Designing a minibinder for a CopG family protein

A lone tyrosine sits on a helix of this binding site, which also takes in nonpolar side chains and the edge of a strand. The target is a CopG family ribbon-helix-helix protein from Pseudoclavibacter, and the binder is a 91-residue miniprotein.

Target sequence: MSTPATSREAAHVLLDAVSVTEVSPDAAALAYERLVEVGAFVVQVEQGQGLDSDGDPDAEPPADGGPNQVKVNIELSNLLHANYMTLDWLIEELAHARDTTRDDIIIALREHLDSVAAK

Starting binder: SETIEYKFIKEEEGKDGIVEKSAILRIEKNGKATLTIEARFPDDENPEEKIDNIIRNVMEVIILMLISKASTKEEVKKEFEKKLGVKVEHN

In silico complex, binder last:
Amino acid sequence: MSTPATSREAAHVLLDAVSVTEVSPDAAALAYERLVEVGAFVVQVEQGQGLDSDGDPDAEPPADGGPNQVKVNIELSNLLHANYMTLDWLIEELAHARDTTRDDIIIALREHLDSVAAK
Amino acid sequence: SETIEYKFIKEEEGKDGIVEKSAILRIEKNGKATLTIEARFPDDENPEEKIDNIIRNVMEVIILMLISKASTKEEVKKEFEKKLGVKVEHN
């Protein structure tokens, strides 16, 4: 579950990374290290049963459950919420700056995105 | 539906001690997002370092998608395939 404080710190890390993306090829790697430091995502690792651990040598392991099968779950909710908070704030501020509505800004943004994708 | 899944499946013949990799990104309407990665390491009883590398590489791609100018699902798919050597399937 995301928390406001963790999502806020994640947003700062992402904003820092965006600010240097054009000049730093390692922006994502540096952001990763900082996101780990602030606890922005939770990793849970599960290992499957090994061939020699269950006491039944005649049993065939599942196709995806052989020795050293690993399942990793990564909770990304804080990262998505960080992006949502930033986008929501930007849309609201732009609507205020142009004396218009959020819906108008969203329409303009969709039109912009469509024009970029058409290239 | 409000749930989006991306599936990445690749089979490798024990070259790096990793035979199969798959990853599913699930995003729900309530803001919950999880990435599930499954991998098998038949030649390595303690693959902790390899698992850490997979986690780092996957997370770097996700972060790159969040901070980069890539703007289409196809561009995102290509970056994932390049970085992780897997094929992306969208549900």

The effects described here, structures and outcomes alike, are computed predictions and may differ from real binding.

That tyrosine, target Y32, meets R56, M59 and I63 on the binder's first helix. Meanwhile, the binder's third strand and the following loop form backbone hydrogen bonds along target N68 to L76. Each step edits the running best binder, initially the starting design.

1. What does D44->N do in the loop after the third strand? The design ranks about the same. The aspartate only grazes target N68, and the neutral asparagine finds no lasting partner, so this charge seems to matter little. The edit is set aside.

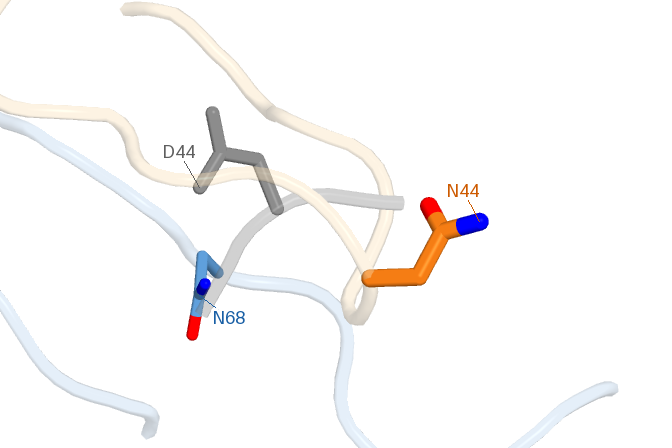
D44->N near target N68, with the old side chain gray, the new one orange and target residues blue. Throughout, dashed lines are the polar contacts of just the one model drawn; a bond that most other predictions lack is treated as absent in the text.

2. How do K32->R and T36->S fare on the third strand? Predicted binding is essentially unchanged, and neither is kept. The arginine turns a glancing contact with target E75 into a salt bridge. The serine still hydrogen-bonds to target N73 but, lacking threonine's methyl group, stops resting against K71. The gain and loss may cancel, or both may be minor.

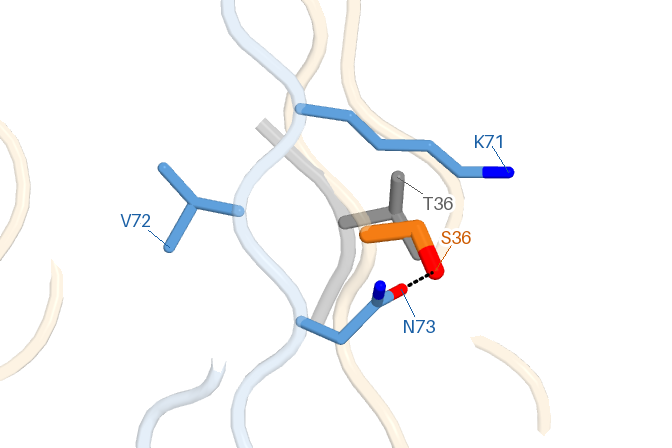
T36->S beside target K71, V72 and N73.

3. What follows from E20->Q on the second strand and L35->D on the third? The pair is predicted to impair binding and is dropped. Position 20 has no stable target contact either way. The aspartate keeps the backbone bond to target I74 but loses leucine's packing against I74 and L76. Placing a charge on this nonpolar patch is the likelier cause.

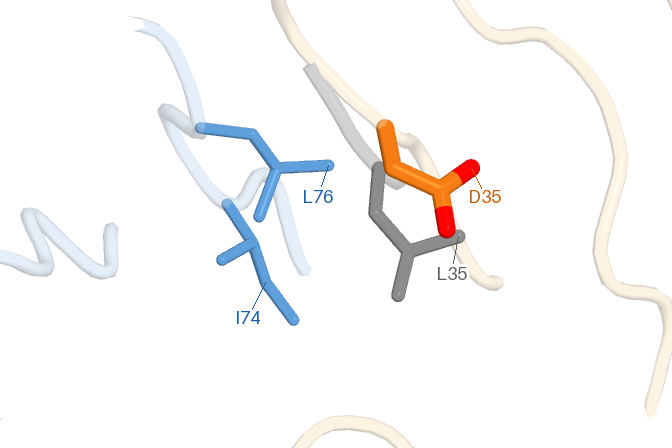
L35->D beside target I74 and L76.

4. Does the loop edit R40->Y change the ranking? Hardly, so the starting design remains the running best. The arginine lies against target Q69 and the tyrosine against N68, apparently an even trade between neighboring polar residues.

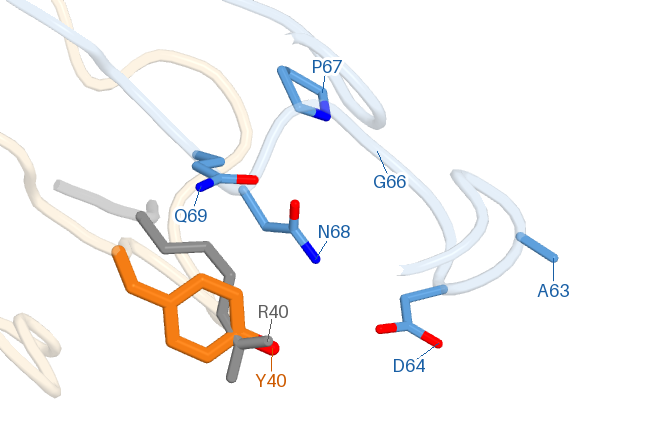
R40->Y with target residues including P67, N68 and Q69.

5. What happens with I37->E on the third strand and I51->A on the first helix? The modelled interaction gets far weaker, and both are discarded. Beforehand, binder I37 pairs its backbone with target V72, and binder I51 leans on target V70. The variant cannot be reliably placed on the target, so its contacts are unknown. A buried charge, lost nonpolar bulk or both could be responsible.

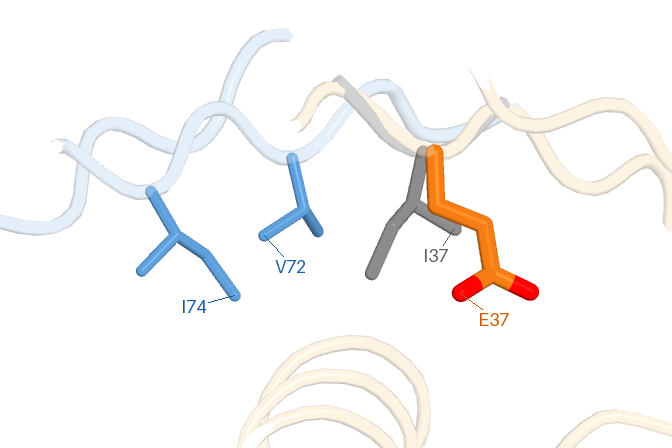
I37->E with target V72 and I74.

6. How does A39->K fare just past the third strand? It ranks higher and becomes the running best. Its backbone bond to target V70 persists while the surroundings adjust. Binder V19 gains a backbone hydrogen bond to target Q69, binder T34 meets target N73, and binder R40 moves from target Q69 to P67, although binder F41 loses a hydrogen bond to target N68. The benefit may therefore be indirect.

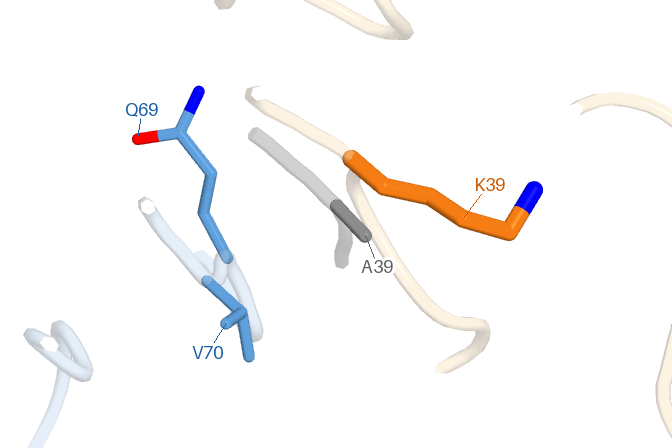
A39->K beside target Q69 and V70.

7. What comes of combining the strand edits I18->F and A33->K with the helix edit E60->A? Together they are predicted to weaken binding, and none is kept. Position 18 moves from target P67 to G66. The lysine retains alanine's backbone bonds but no longer nestles against target L76, while position 60 gives up target A29 and merely brushes A28. Lost packing is a plausible cause, though no edit can be singled out.

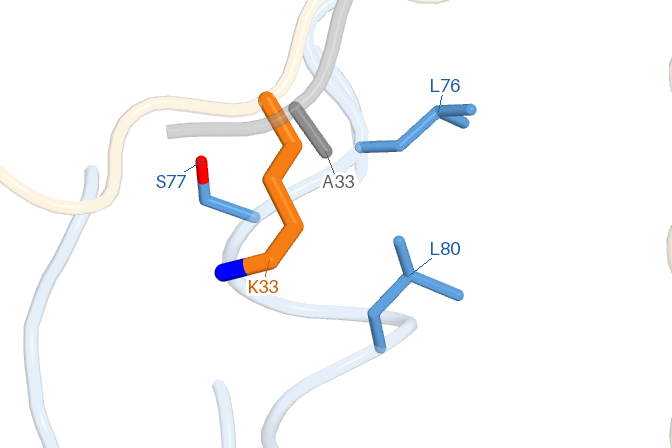
A33->K with target L76, S77 and L80.

8. What does K39->I do at the start of the loop? The design ranks lower, so lysine stays. The backbone bond to target V70 survives, but the contacts that binder V19, T34 and R40 gained in step 6 disappear. New ones, including binder I51 against target V72, apparently do not compensate. A stiff, branched side chain may suit this spot less than a flexible, charged one.

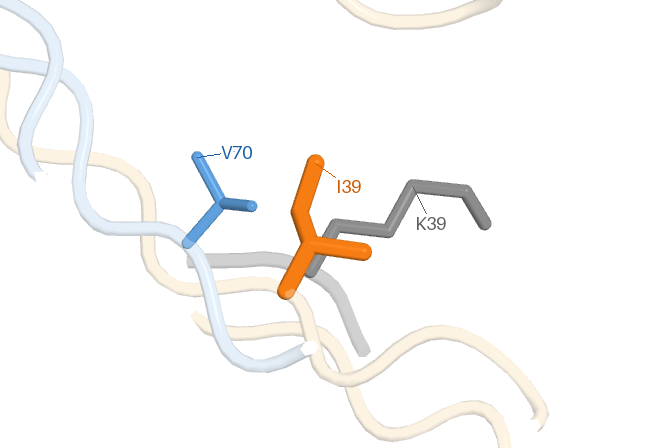
K39->I beside target V70.

9. Does N30->L, in the loop before the third strand, make a difference? Yes, the modelled interaction gets weaker, and the edit is dropped. Neither residue holds a lasting target contact, yet binder T34 leaves target N73 and binder E45 loses a backbone hydrogen bond to target N68. Local contacts do not explain this; asparagine may better support the turn.

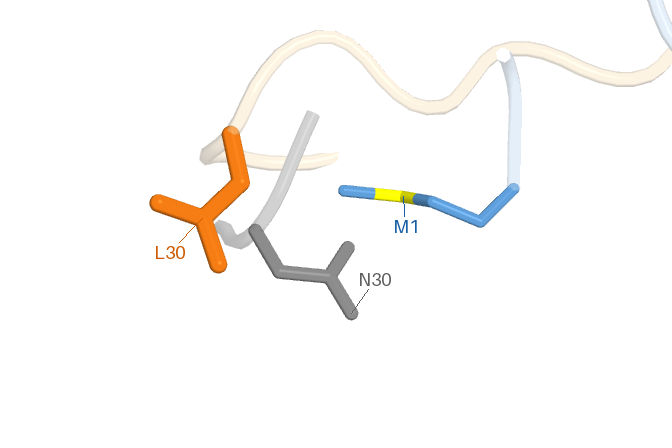
N30->L with target M1.

10. Where do K39->Y and the helix edit L66->V leave the design? It ranks lower, and neither carries forward. The tyrosine keeps the backbone bond to target V70, while the shorter valine touches target L14 in place of N83. As in step 8, binder T34 and R40 lose their packing, which suggests a cost to removing the lysine, though the valine may contribute.

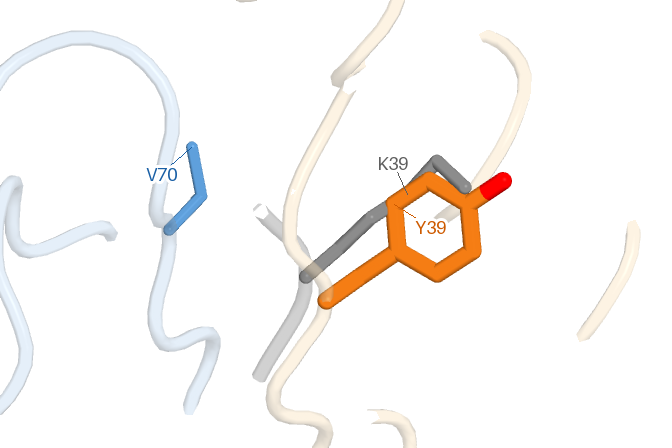
K39->Y beside target V70.

11. What about V19->N on the second strand with F41->V in the loop? They are predicted to impair binding and are set aside. Position 19 loses its backbone hydrogen bond to target Q69. Position 41 still pairs with target N68 and touches V70, but binder E45 and P47 lose contact with target N68 as binder D43 gains it. Either edit could be rearranging this loop.

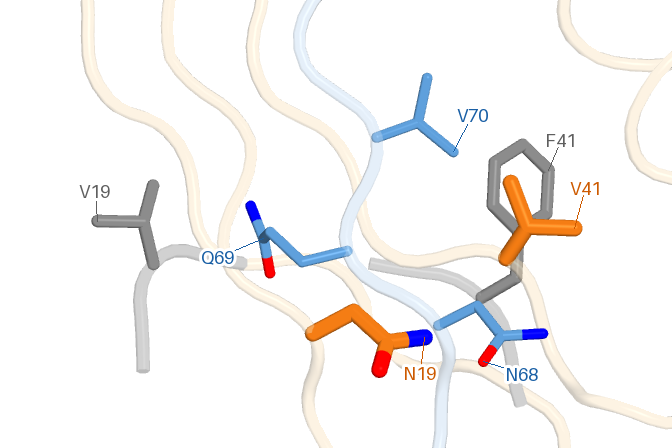
F41->V and V19->N with target N68, Q69 and V70.

12. What happens when F41->D and I51->R put charges in the loop and helix? The modelled interaction gets stronger, giving a new running best. The aspartate abandons phenylalanine's contacts with target N68 and V70, and the arginine keeps target V45 but loses V70. The binder also shifts, sliding the strand pairing by two residues: binder G31 now pairs with target L76, and binder A33 with target I74. This new alignment may explain the gain, which cannot be assigned to either edit alone.

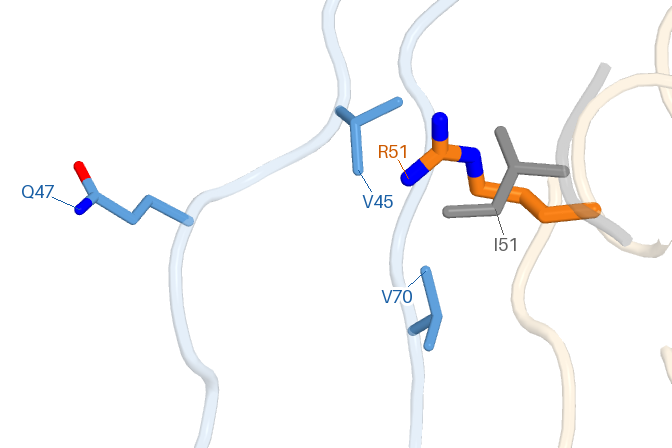
I51->R with target V45, Q47 and V70.

13. How does R51->I fare alongside the loop edits P42->L and S68->G? The combination is predicted to improve binding, and all three carry forward. Where arginine lay against target V45, isoleucine settles on V70, a good nonpolar match. The leucine grazes that same valine, whereas proline had no regular partner, and position 68 makes no stable contact either way. Binder E38 gains a hydrogen bond to target Q69. Covering V70 plausibly helps, but the edits are not tested separately.

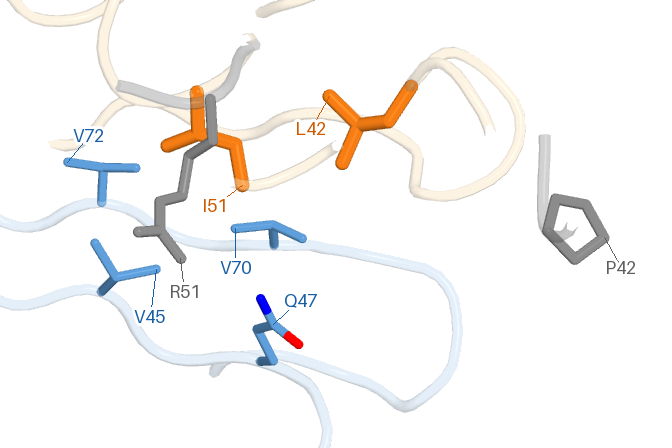
R51->I and P42->L with target V45, Q47, V70 and V72.

14. What does L35->V do on the realigned strand? Predicted binding holds level, and leucine stays. The valine preserves the backbone pairing with target V72 but loses the side-chain packing there. That packing seems dispensable in this alignment, at least with a nonpolar replacement.

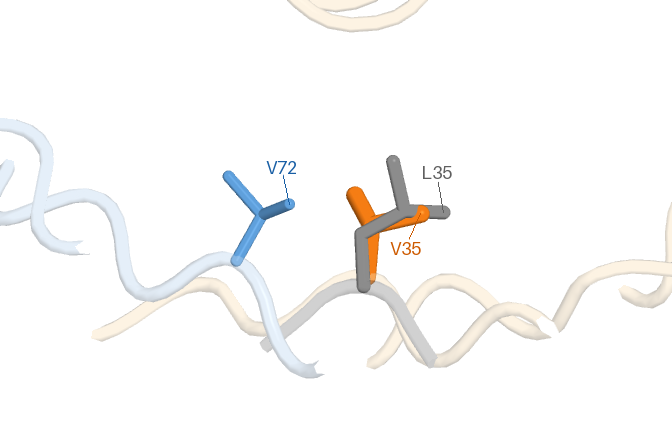
L35->V beside target V72.

15. How does A33->V compare on the same strand? It ranks about the same and is not adopted. Like alanine, valine pairs with target I74 and touches L76, and its extra bulk also reaches I74. Binder I55, however, loses contact with target V43, perhaps offsetting the addition.

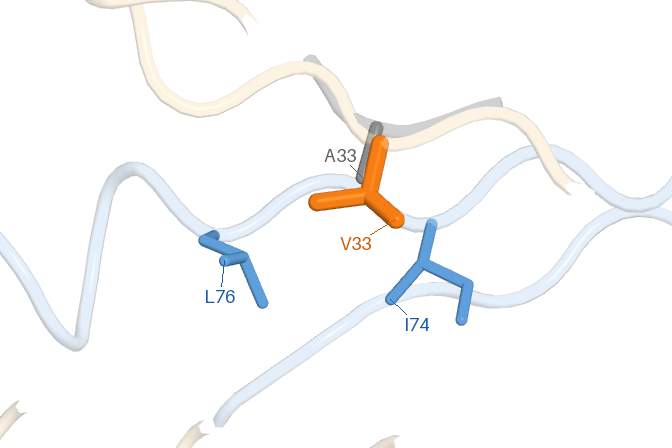
A33->V beside target I74 and L76.

16. What results from E38->A on the strand with E60->L and L66->Y on the helix? The modelled interaction is about as strong as before, so the running best stands. The alanine gives up the hydrogen bond to target Q69. The leucine keeps target A28 and A29 and adds Y32. The tyrosine retains target L79 and the backbone hydrogen bond to N83, while trading packing against N83 for L80. Opposing effects may be hidden in this mixture.

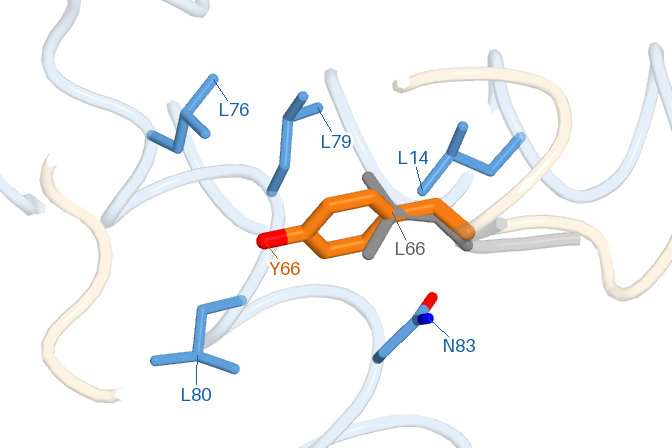
L66->Y with target L14, L76, L79, L80 and N83.

The overall best is the design from step 13. It ranks far higher than the start and differs from it by A39->K, F41->D, P42->L and S68->G.

Final binder: SETIEYKFIKEEEGKDGIVEKSAILRIEKNGKATLTIEKRDLDDENPEEKIDNIIRNVMEVIILMLIGKASTKEEVKKEFEKKLGVKVEHN

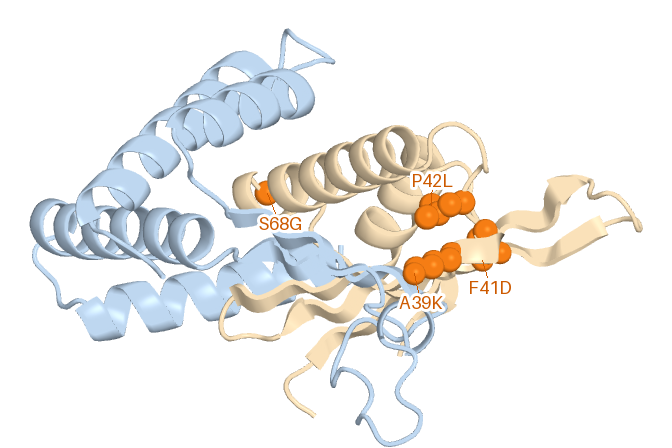
The final complex, with the target pale blue, the binder pale orange and side chains that differ from the start as orange spheres.

The predictions favor a binder that pairs with the target's strand and covers the adjoining nonpolar surface. In the best design, binder G31, A33, L35, I37 and K39 make backbone bonds to target L76, I74, V72, V70 and N68, respectively. The helix supplies nonpolar side chains: I51 and I55 cover target V70, V72 and V43, M59 and I63 meet target Y32, and I67 reaches target L14, A17 and V18. Binder K69 adds a salt bridge to target E22. Of these helix and salt-bridge positions, only 51 is varied, so the others' roles rest on modelled contacts alone.

The rankings also favor lysine at binder position 39, asparagine at 30, a small nonpolar residue at 33, and nonpolar residues at 35, 37 and 51. They argue against charges at 33, 35 and 37, although each is tried only alongside other edits. Charge appears better tolerated in the following loop, where aspartate at 41 accompanies the higher-ranking strand alignment.